# Nanobody substitutions against Pyrobombus glutathione transferase

A lysine on a helix of Pyrobombus glutathione transferase marks this site: its charged tip pairs with a nanobody aspartate, while nearby target leucines offer a nonpolar surface. All structures here are models, and the effects on binding are computed estimates that no experiment has tested.

Target sequence: MFLVTPYGLLPMLVADRRKVAQSTAICRYLAKQYDLAGKTDWANLHIDATVDTIHDIRHKIAAFHYEEDEKVKAAKRKAAEETLPFILERLDQQVKENDGYLYDGTLSWADLTFVALLDYLNFMYKSDLIENYENLKLLEKKVLLLPKIKNWIERRPVSEF

Starting nanobody: EVQLVESGGGLVQAGGSLRLSCAASGFGNTPFAVDWYRQAPGKQRVVVASILPFNVQRYSNSVKGRFTISRDNAKNTVYLQMNSLKPEDTAVYYCAATIYDEALFYGITYWGQGTQVTVSS

Predicted complex (target, then binder):
Amino acid sequence: MFLVTPYGLLPMLVADRRKVAQSTAICRYLAKQYDLAGKTDWANLHIDATVDTIHDIRHKIAAFHYEEDEKVKAAKRKAAEETLPFILERLDQQVKENDGYLYDGTLSWADLTFVALLDYLNFMYKSDLIENYENLKLLEKKVLLLPKIKNWIERRPVSEF
Amino acid sequence: EVQLVESGGGLVQAGGSLRLSCAASGFGNTPFAVDWYRQAPGKQRVVVASILPFNVQRYSNSVKGRFTISRDNAKNTVYLQMNSLKPEDTAVYYCAATIYDEALFYGITYWGQGTQVTVSS
């Protein structure tokens, strides 16, 4: 009998910065338990760097989303809009160079982190963050179509969500 | 055999609504994603809305808030509800379904034949 992994598309997920940090540590721990981490320290360096980049995107969007002063919010949004295309284009190219995944042509917790966060990122951004990034769109579609992801979700115990 | 049949296109006045349908058959229990594309005259075909497994919905920024994609699992049909239509929404609309083929380790995309939507001013 193969163990049912708890790795679904866990939302990273609550706006509280403390809960976000705890979720990332939990996801890294579970990645190592369920063969979604790199096989070497070098591989994990790259995977961890990619996850950090995804969280940089989250932090830039959250900074304006939770800003209550409309003038400061507009300035923070403008700053994010100037920076995010560079970061997203780099991630898009990274998926292309790695045969459709963020690392080494295989599913890792970096891919799951990205896909699991997209709904929340789009909600905060108020638009489709990756509309112009074909490889990132294909990554999301590929991850959600994978048989192991479907099997895990169908067998997942009822939990907070 | 996989088949996709689009319907619901037509002529509508600006500000009006249409509901497109994409009836999908031949997938069995295989998860599939559906994209609605549109192609205006002389332009490239572009995606406007997607529904992925687990009811994950994506919209292009040009239609967000006006278009809604949904799936009726009992009928194996994907809908595109188009509200507040504008003349620039005039195009041939296509549904496309994608599966992951385990035997080939690739995504395979199937296309419908398209349905015309014309929005008059």

Numbering is sequential along each chain, not by an antibody scheme. Each mutant is built on the current lead, initially the starting nanobody.

## p.Leu52Gln/p.Tyr100Trp

Leu52 in CDR2 lies against target Glu140, Lys141 and Leu144, and Tyr100 in CDR3 covers target Leu145, Leu146 and Pro147. Replacing both is predicted to be severely damaging. No reliable binding pose emerges, and the two effects cannot be separated.

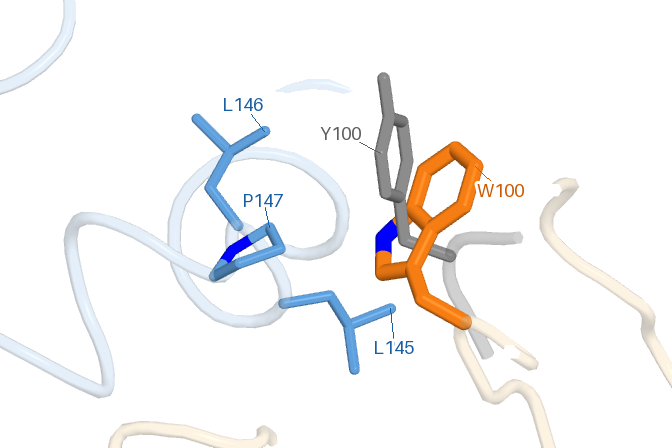
The p.Tyr100Trp substitution overlaid on the lead's pose, with the old side chain gray, the new one orange, and target Leu145, Leu146 and Pro147 blue. These views use one predicted model apiece and draw its polar contacts as dashes; the discussion ignores those that don't recur across predictions.

## p.Leu52Lys

Here only Leu52 changes, at its contact with target Glu140, Lys141 and Leu144. Predicted binding is far weaker. The complex is uncertain, but a positive charge probably suits neither the nonpolar contact nor the neighboring target lysine.

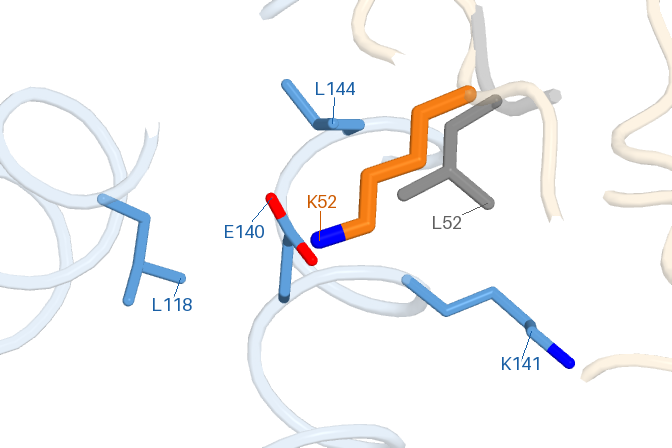
The p.Leu52Lys substitution overlaid on the lead's pose, near target Glu140, Lys141 and Leu144.

## p.Glu102Tyr

Glu102 in CDR3 rests against target Pro147. The predicted effect of tyrosine is strongly negative. The nanobody cannot be placed with confidence, perhaps because the ring disturbs the loop.

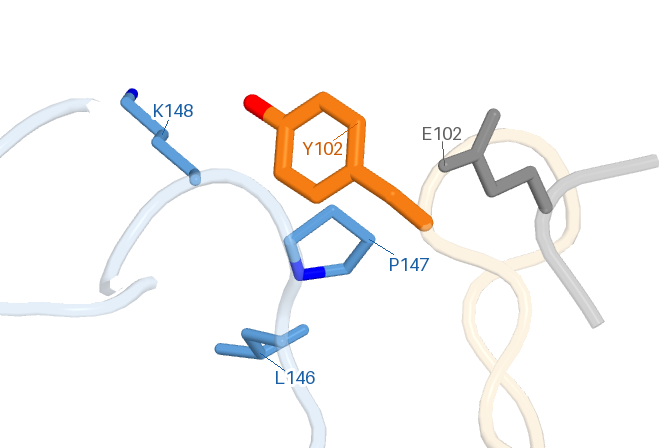
The p.Glu102Tyr substitution beside target Leu146, Pro147 and Lys148.

## p.Glu102Trp

Tryptophan replaces the same glutamate next to target Pro147. This is predicted to be highly deleterious, leaving no dependable pose. Aromatic rings often stack well on proline, but here added bulk or lost charge may matter more.

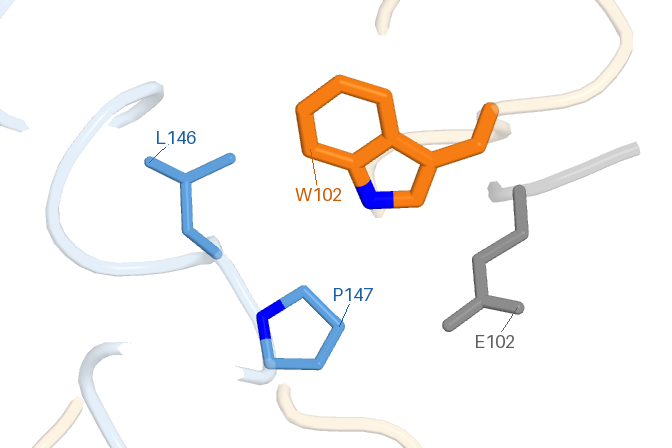
The p.Glu102Trp substitution with target Leu146 and Pro147.

## p.Leu52Asp/p.Arg58Asn

In CDR2, Leu52 meets target Glu140, Lys141 and Leu144, while Arg58 forms salt bridges with target Asp119 and Glu140. The mutant is far inferior by the score. Its placement is unresolved; an acid near target Glu140, the loss of arginine's charge, or both could be responsible.

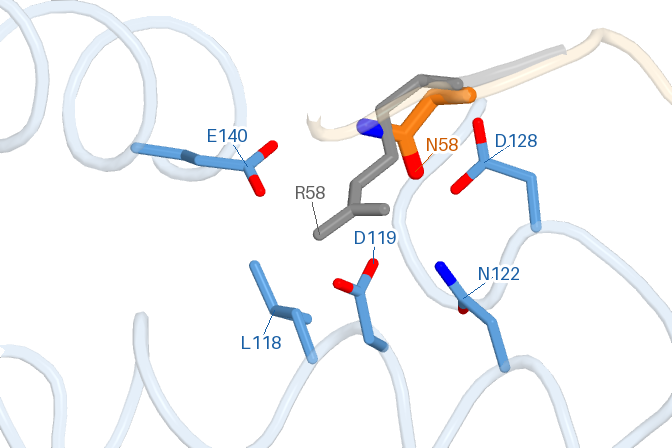
The p.Arg58Asn substitution overlaid on the lead's pose, near target Asp119, Asp128 and Glu140.

## p.Phe54Arg

Phe54 in CDR2 nestles among target Leu144, Ile149, Lys150 and Ile153. Arginine is predicted to be very damaging. No convincing complex results, plausibly because a cation fits poorly on a hydrophobic patch edged by lysine.

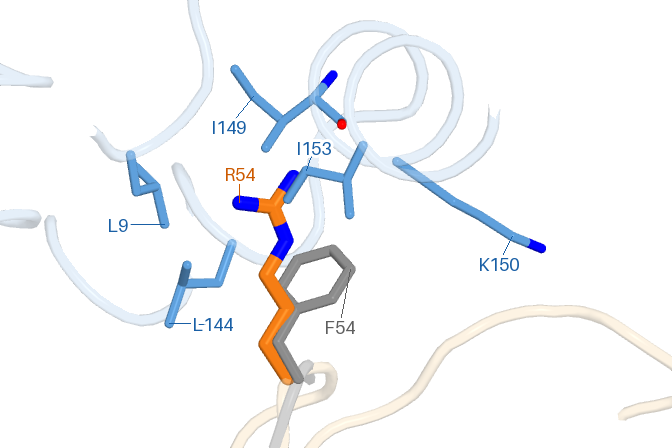
The p.Phe54Arg substitution overlaid on the lead's pose, among target Leu144, Ile149, Lys150 and Ile153.

## p.Phe32Tyr/p.Tyr59Gly

Phe32 in CDR1 only grazes target Leu145, as Tyr59 in CDR2 does target Asp128. The pair is predicted to be beneficial, and this mutant becomes the current lead.

Both new residues remain marginal contacts. Elsewhere, framework Ser60 gains a hydrogen bond to target Glu131, framework Lys64 gains one to the backbone of target Lys126, and binder Tyr100 reaches target Lys142. The nanobody may settle differently, though neither substitution can be credited alone.

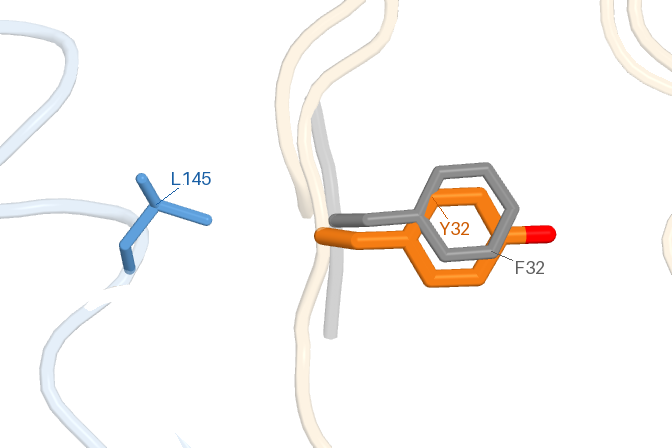
The p.Phe32Tyr substitution near target Leu145.

## p.Phe105Asp

Phe105 in CDR3 has no persistent contact with the target. Aspartate is predicted to be advantageous and is carried forward. It touches and hydrogen-bonds to target Tyr101, suggesting that a short acceptor finds a partner the phenyl ring cannot use.

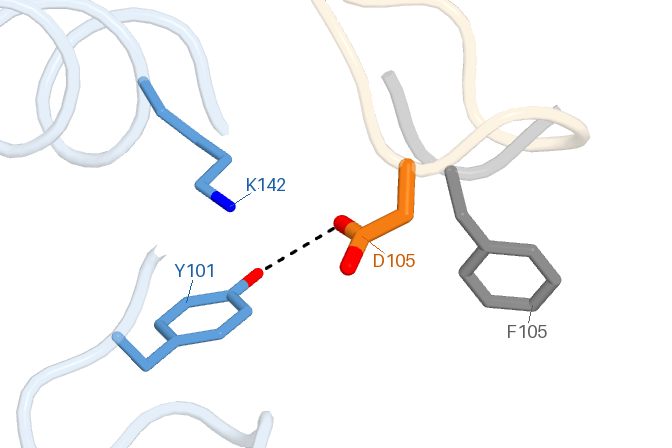
The p.Phe105Asp substitution with target Tyr101 and Lys142.

## p.Val56His

Val56 in CDR2 leans on target Leu144. With histidine, predicted binding is much weaker. The ring keeps that contact and hydrogen-bonds to target Asp119, but binder Ser60, Asn61 and Asp105 lose hydrogen bonds to target Glu131, Asp128 and Tyr101, respectively. Accommodating it may shift the wider interface.

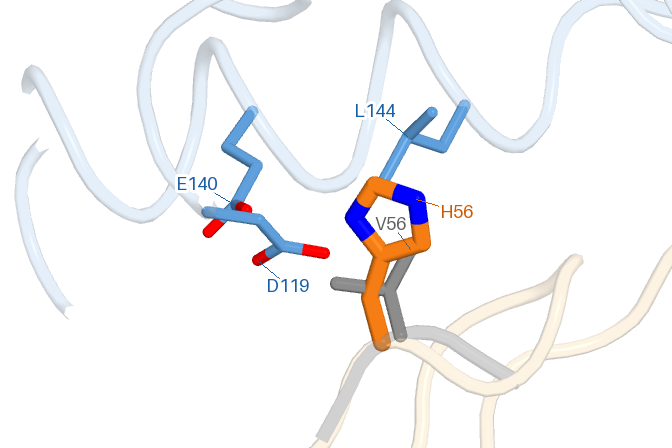
The p.Val56His substitution beside target Asp119, Glu140 and Leu144.

## p.Gln57Lys

Gln57 in CDR2 makes no lasting target contact. Lysine is predicted to be neutral and is not retained. It also finds no partner, which probably explains the indifference.

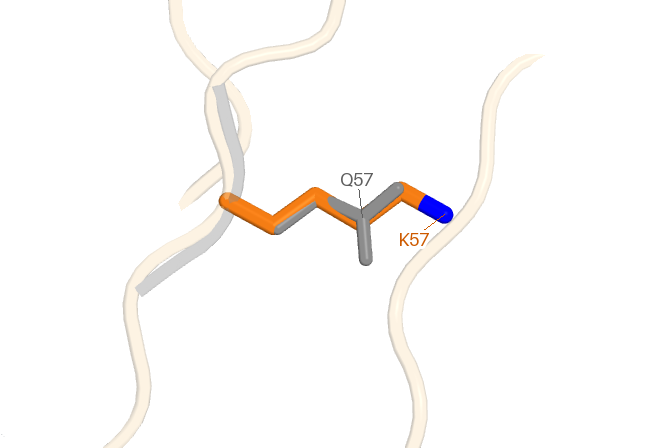
The p.Gln57Lys substitution, with no target residue close enough to draw.

## p.Ala103Ser

Ala103 in CDR3 does not steadily engage the target. Serine is predicted to be tolerated without gain, so the current lead stands. Its hydroxyl appears to have nothing on the target within reach.

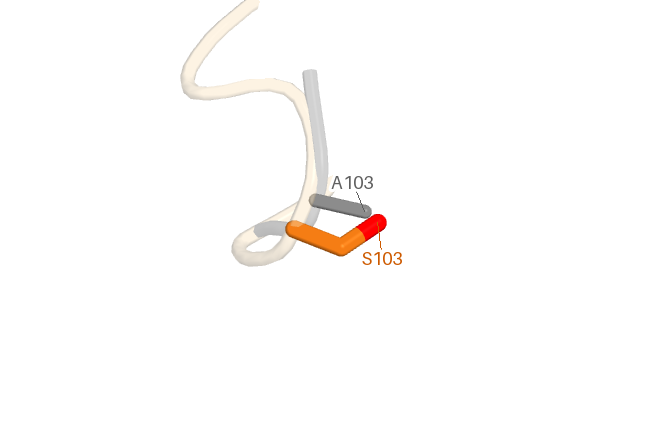
The p.Ala103Ser substitution, with no target residue near enough to show.

## p.Tyr100Val

Binder Tyr100 now spans target Lys142, Leu145, Leu146 and Pro147. The predicted effect of valine is negative. It reaches only target Lys142 and Leu145, and binder Asp105 no longer rests on target Tyr101. Binder Pro31 and Glu102 pick up target Leu145 and Pro147, respectively, and Asp105 forms a salt bridge with target Lys142, but these gains apparently cannot replace the ring's coverage.

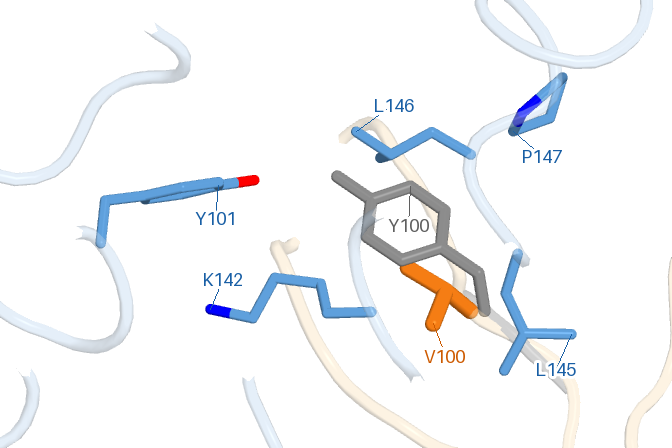
The p.Tyr100Val substitution facing target Lys142, Leu145, Leu146 and Pro147.

## p.Tyr100His

Histidine replaces the same tyrosine over target Lys142, Leu145, Leu146 and Pro147. Predicted binding is about unchanged, and tyrosine stays. Histidine keeps target Leu145 and Pro147, suggesting that a ring preserves reach that valine lacks. Binder Asp105 trades target Tyr101 for a backbone hydrogen bond with target Lys142, and binder Tyr106 meets target Leu138.

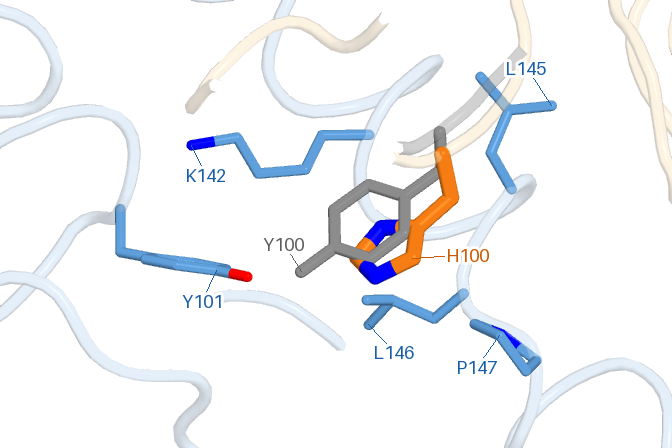
The p.Tyr100His substitution facing target Lys142, Leu145, Leu146 and Pro147.

## p.Pro53Val/p.Ile99Leu

Pro53 in CDR2 sits on target Leu144 and Leu145, while Ile99 in CDR3 just brushes the latter. Together the substitutions are predicted to be highly deleterious. No trustworthy pose remains; proline may help shape CDR2, but its role is not isolated.

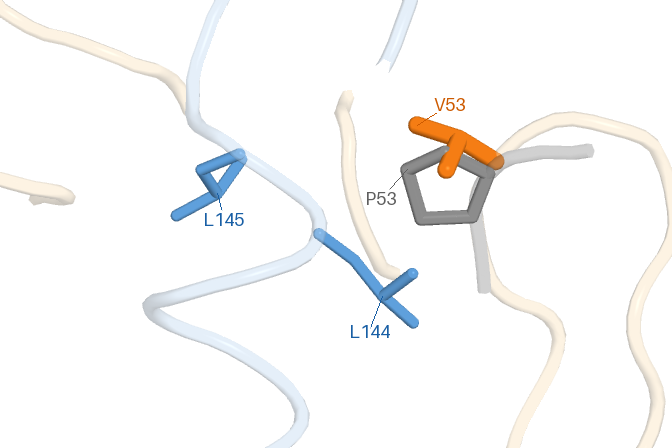
The p.Pro53Val substitution beside target Leu144 and Leu145.

## p.Leu52Val/p.Gly59Ala

Binder Leu52 contacts target Glu140, Lys141 and Leu144, and binder Gly59 skims target Asp128. By the score, this mutant is far inferior to the current lead.

Valine loses target Glu140, and alanine lightly touches target Glu131. Binder Arg58 swaps target Asp119 for Asp128 and meets target Ile130, while binder Pro53 loses target Leu144 and binder Ser60 loses its hydrogen bond. Either substitution could be repositioning CDR2.

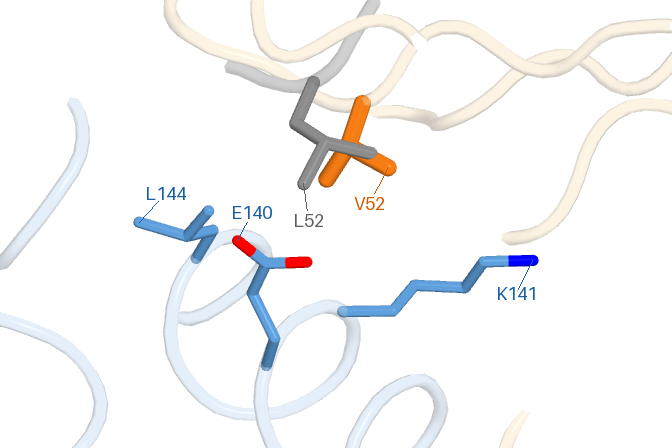
The p.Leu52Val substitution with target Glu140, Lys141 and Leu144.

## p.Gly107Leu

Gly107 in CDR3 has no stable target contact. Predicted binding is stronger with leucine, which joins the current lead. It lies against target Lys142, to which binder Asp105 gains a salt bridge and a backbone hydrogen bond. Leucine may steady the lysine's hydrocarbon stem, outweighing the loss of binder Asn29's backbone hydrogen bond with target Lys150.

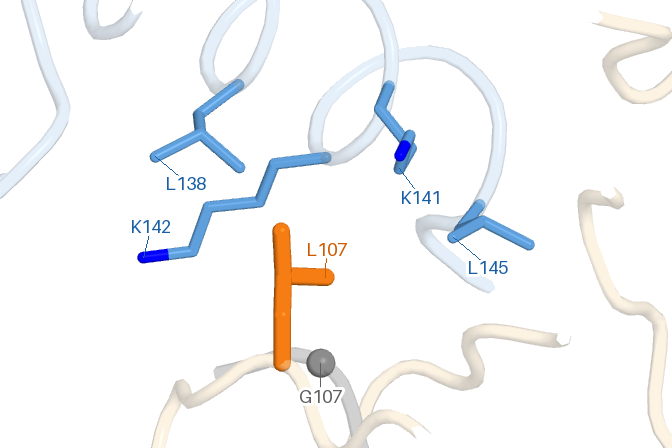
The p.Gly107Leu substitution near target Leu138, Lys141, Lys142 and Leu145.

## p.Asp35Trp/p.Pro53Val

Asp35 in CDR1 forms the salt bridge with target Lys141, and binder Pro53 contacts target Leu144 and Leu145. The predicted effect is strongly negative, with no credible pose. Replacing the lysine's partner with a bulky ring is a plausible cause, but p.Pro53Val also occurs in another strongly disfavored mutant.

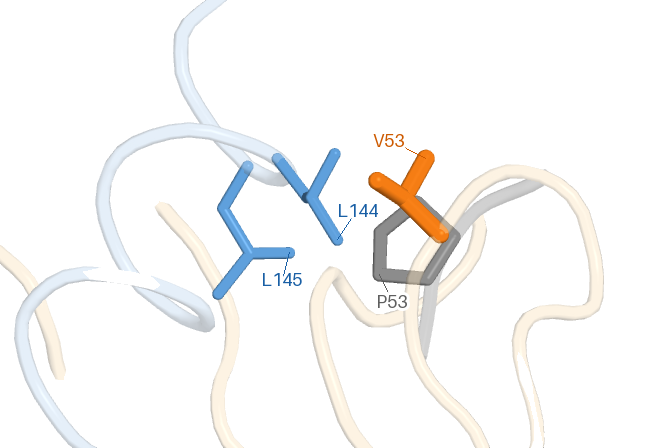
The p.Pro53Val substitution overlaid on the lead's pose, beside target Leu144 and Leu145.

## p.Phe32Tyr/p.Tyr59Gly/p.Phe105Asp/p.Gly107Leu

The best design overall combines these substitutions. It is far superior to the start by the score, and its interface is modeled with confidence.

Final nanobody: EVQLVESGGGLVQAGGSLRLSCAASGFGNTPYAVDWYRQAPGKQRVVVASILPFNVQRGSNSVKGRFTISRDNAKNTVYLQMNSLKPEDTAVYYCAATIYDEALDYLITYWGQGTQVTVSS

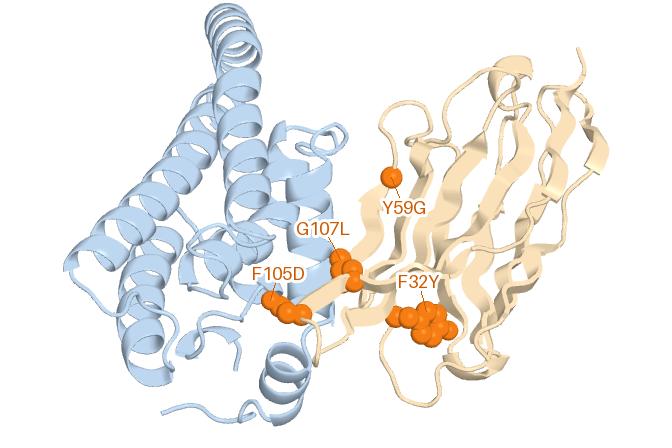
The whole final complex, with the target pale blue, the binder pale orange and side chains that differ from the start as orange spheres.

## What this target wants from a binder

The predictions favor a nonpolar CDR2 surface around target Leu144, formed by binder Leu52, Pro53, Phe54 and Val56. They also favor a ring at binder position 100, tyrosine or histidine, spanning target Leu145 and Pro147.

Around this core, the preferred design matches charges: binder Asp35 with target Lys141, binder Arg58 with target Asp119 and Glu140, and binder Asp105 with target Lys142, flanked by binder Leu107. Polar framework residues Ser60, Asn61 and Lys64 add hydrogen bonds to the target loop from Lys126 to Glu131.

The models argue against positive charge at binder positions 52 and 54, histidine at 56, valine at 100 and large aromatics at 102, although Glu102 is not a final contact. Every mutant replacing binder Asp35, Pro53 or Arg58 also has much weaker predicted binding, but that evidence comes only from paired substitutions.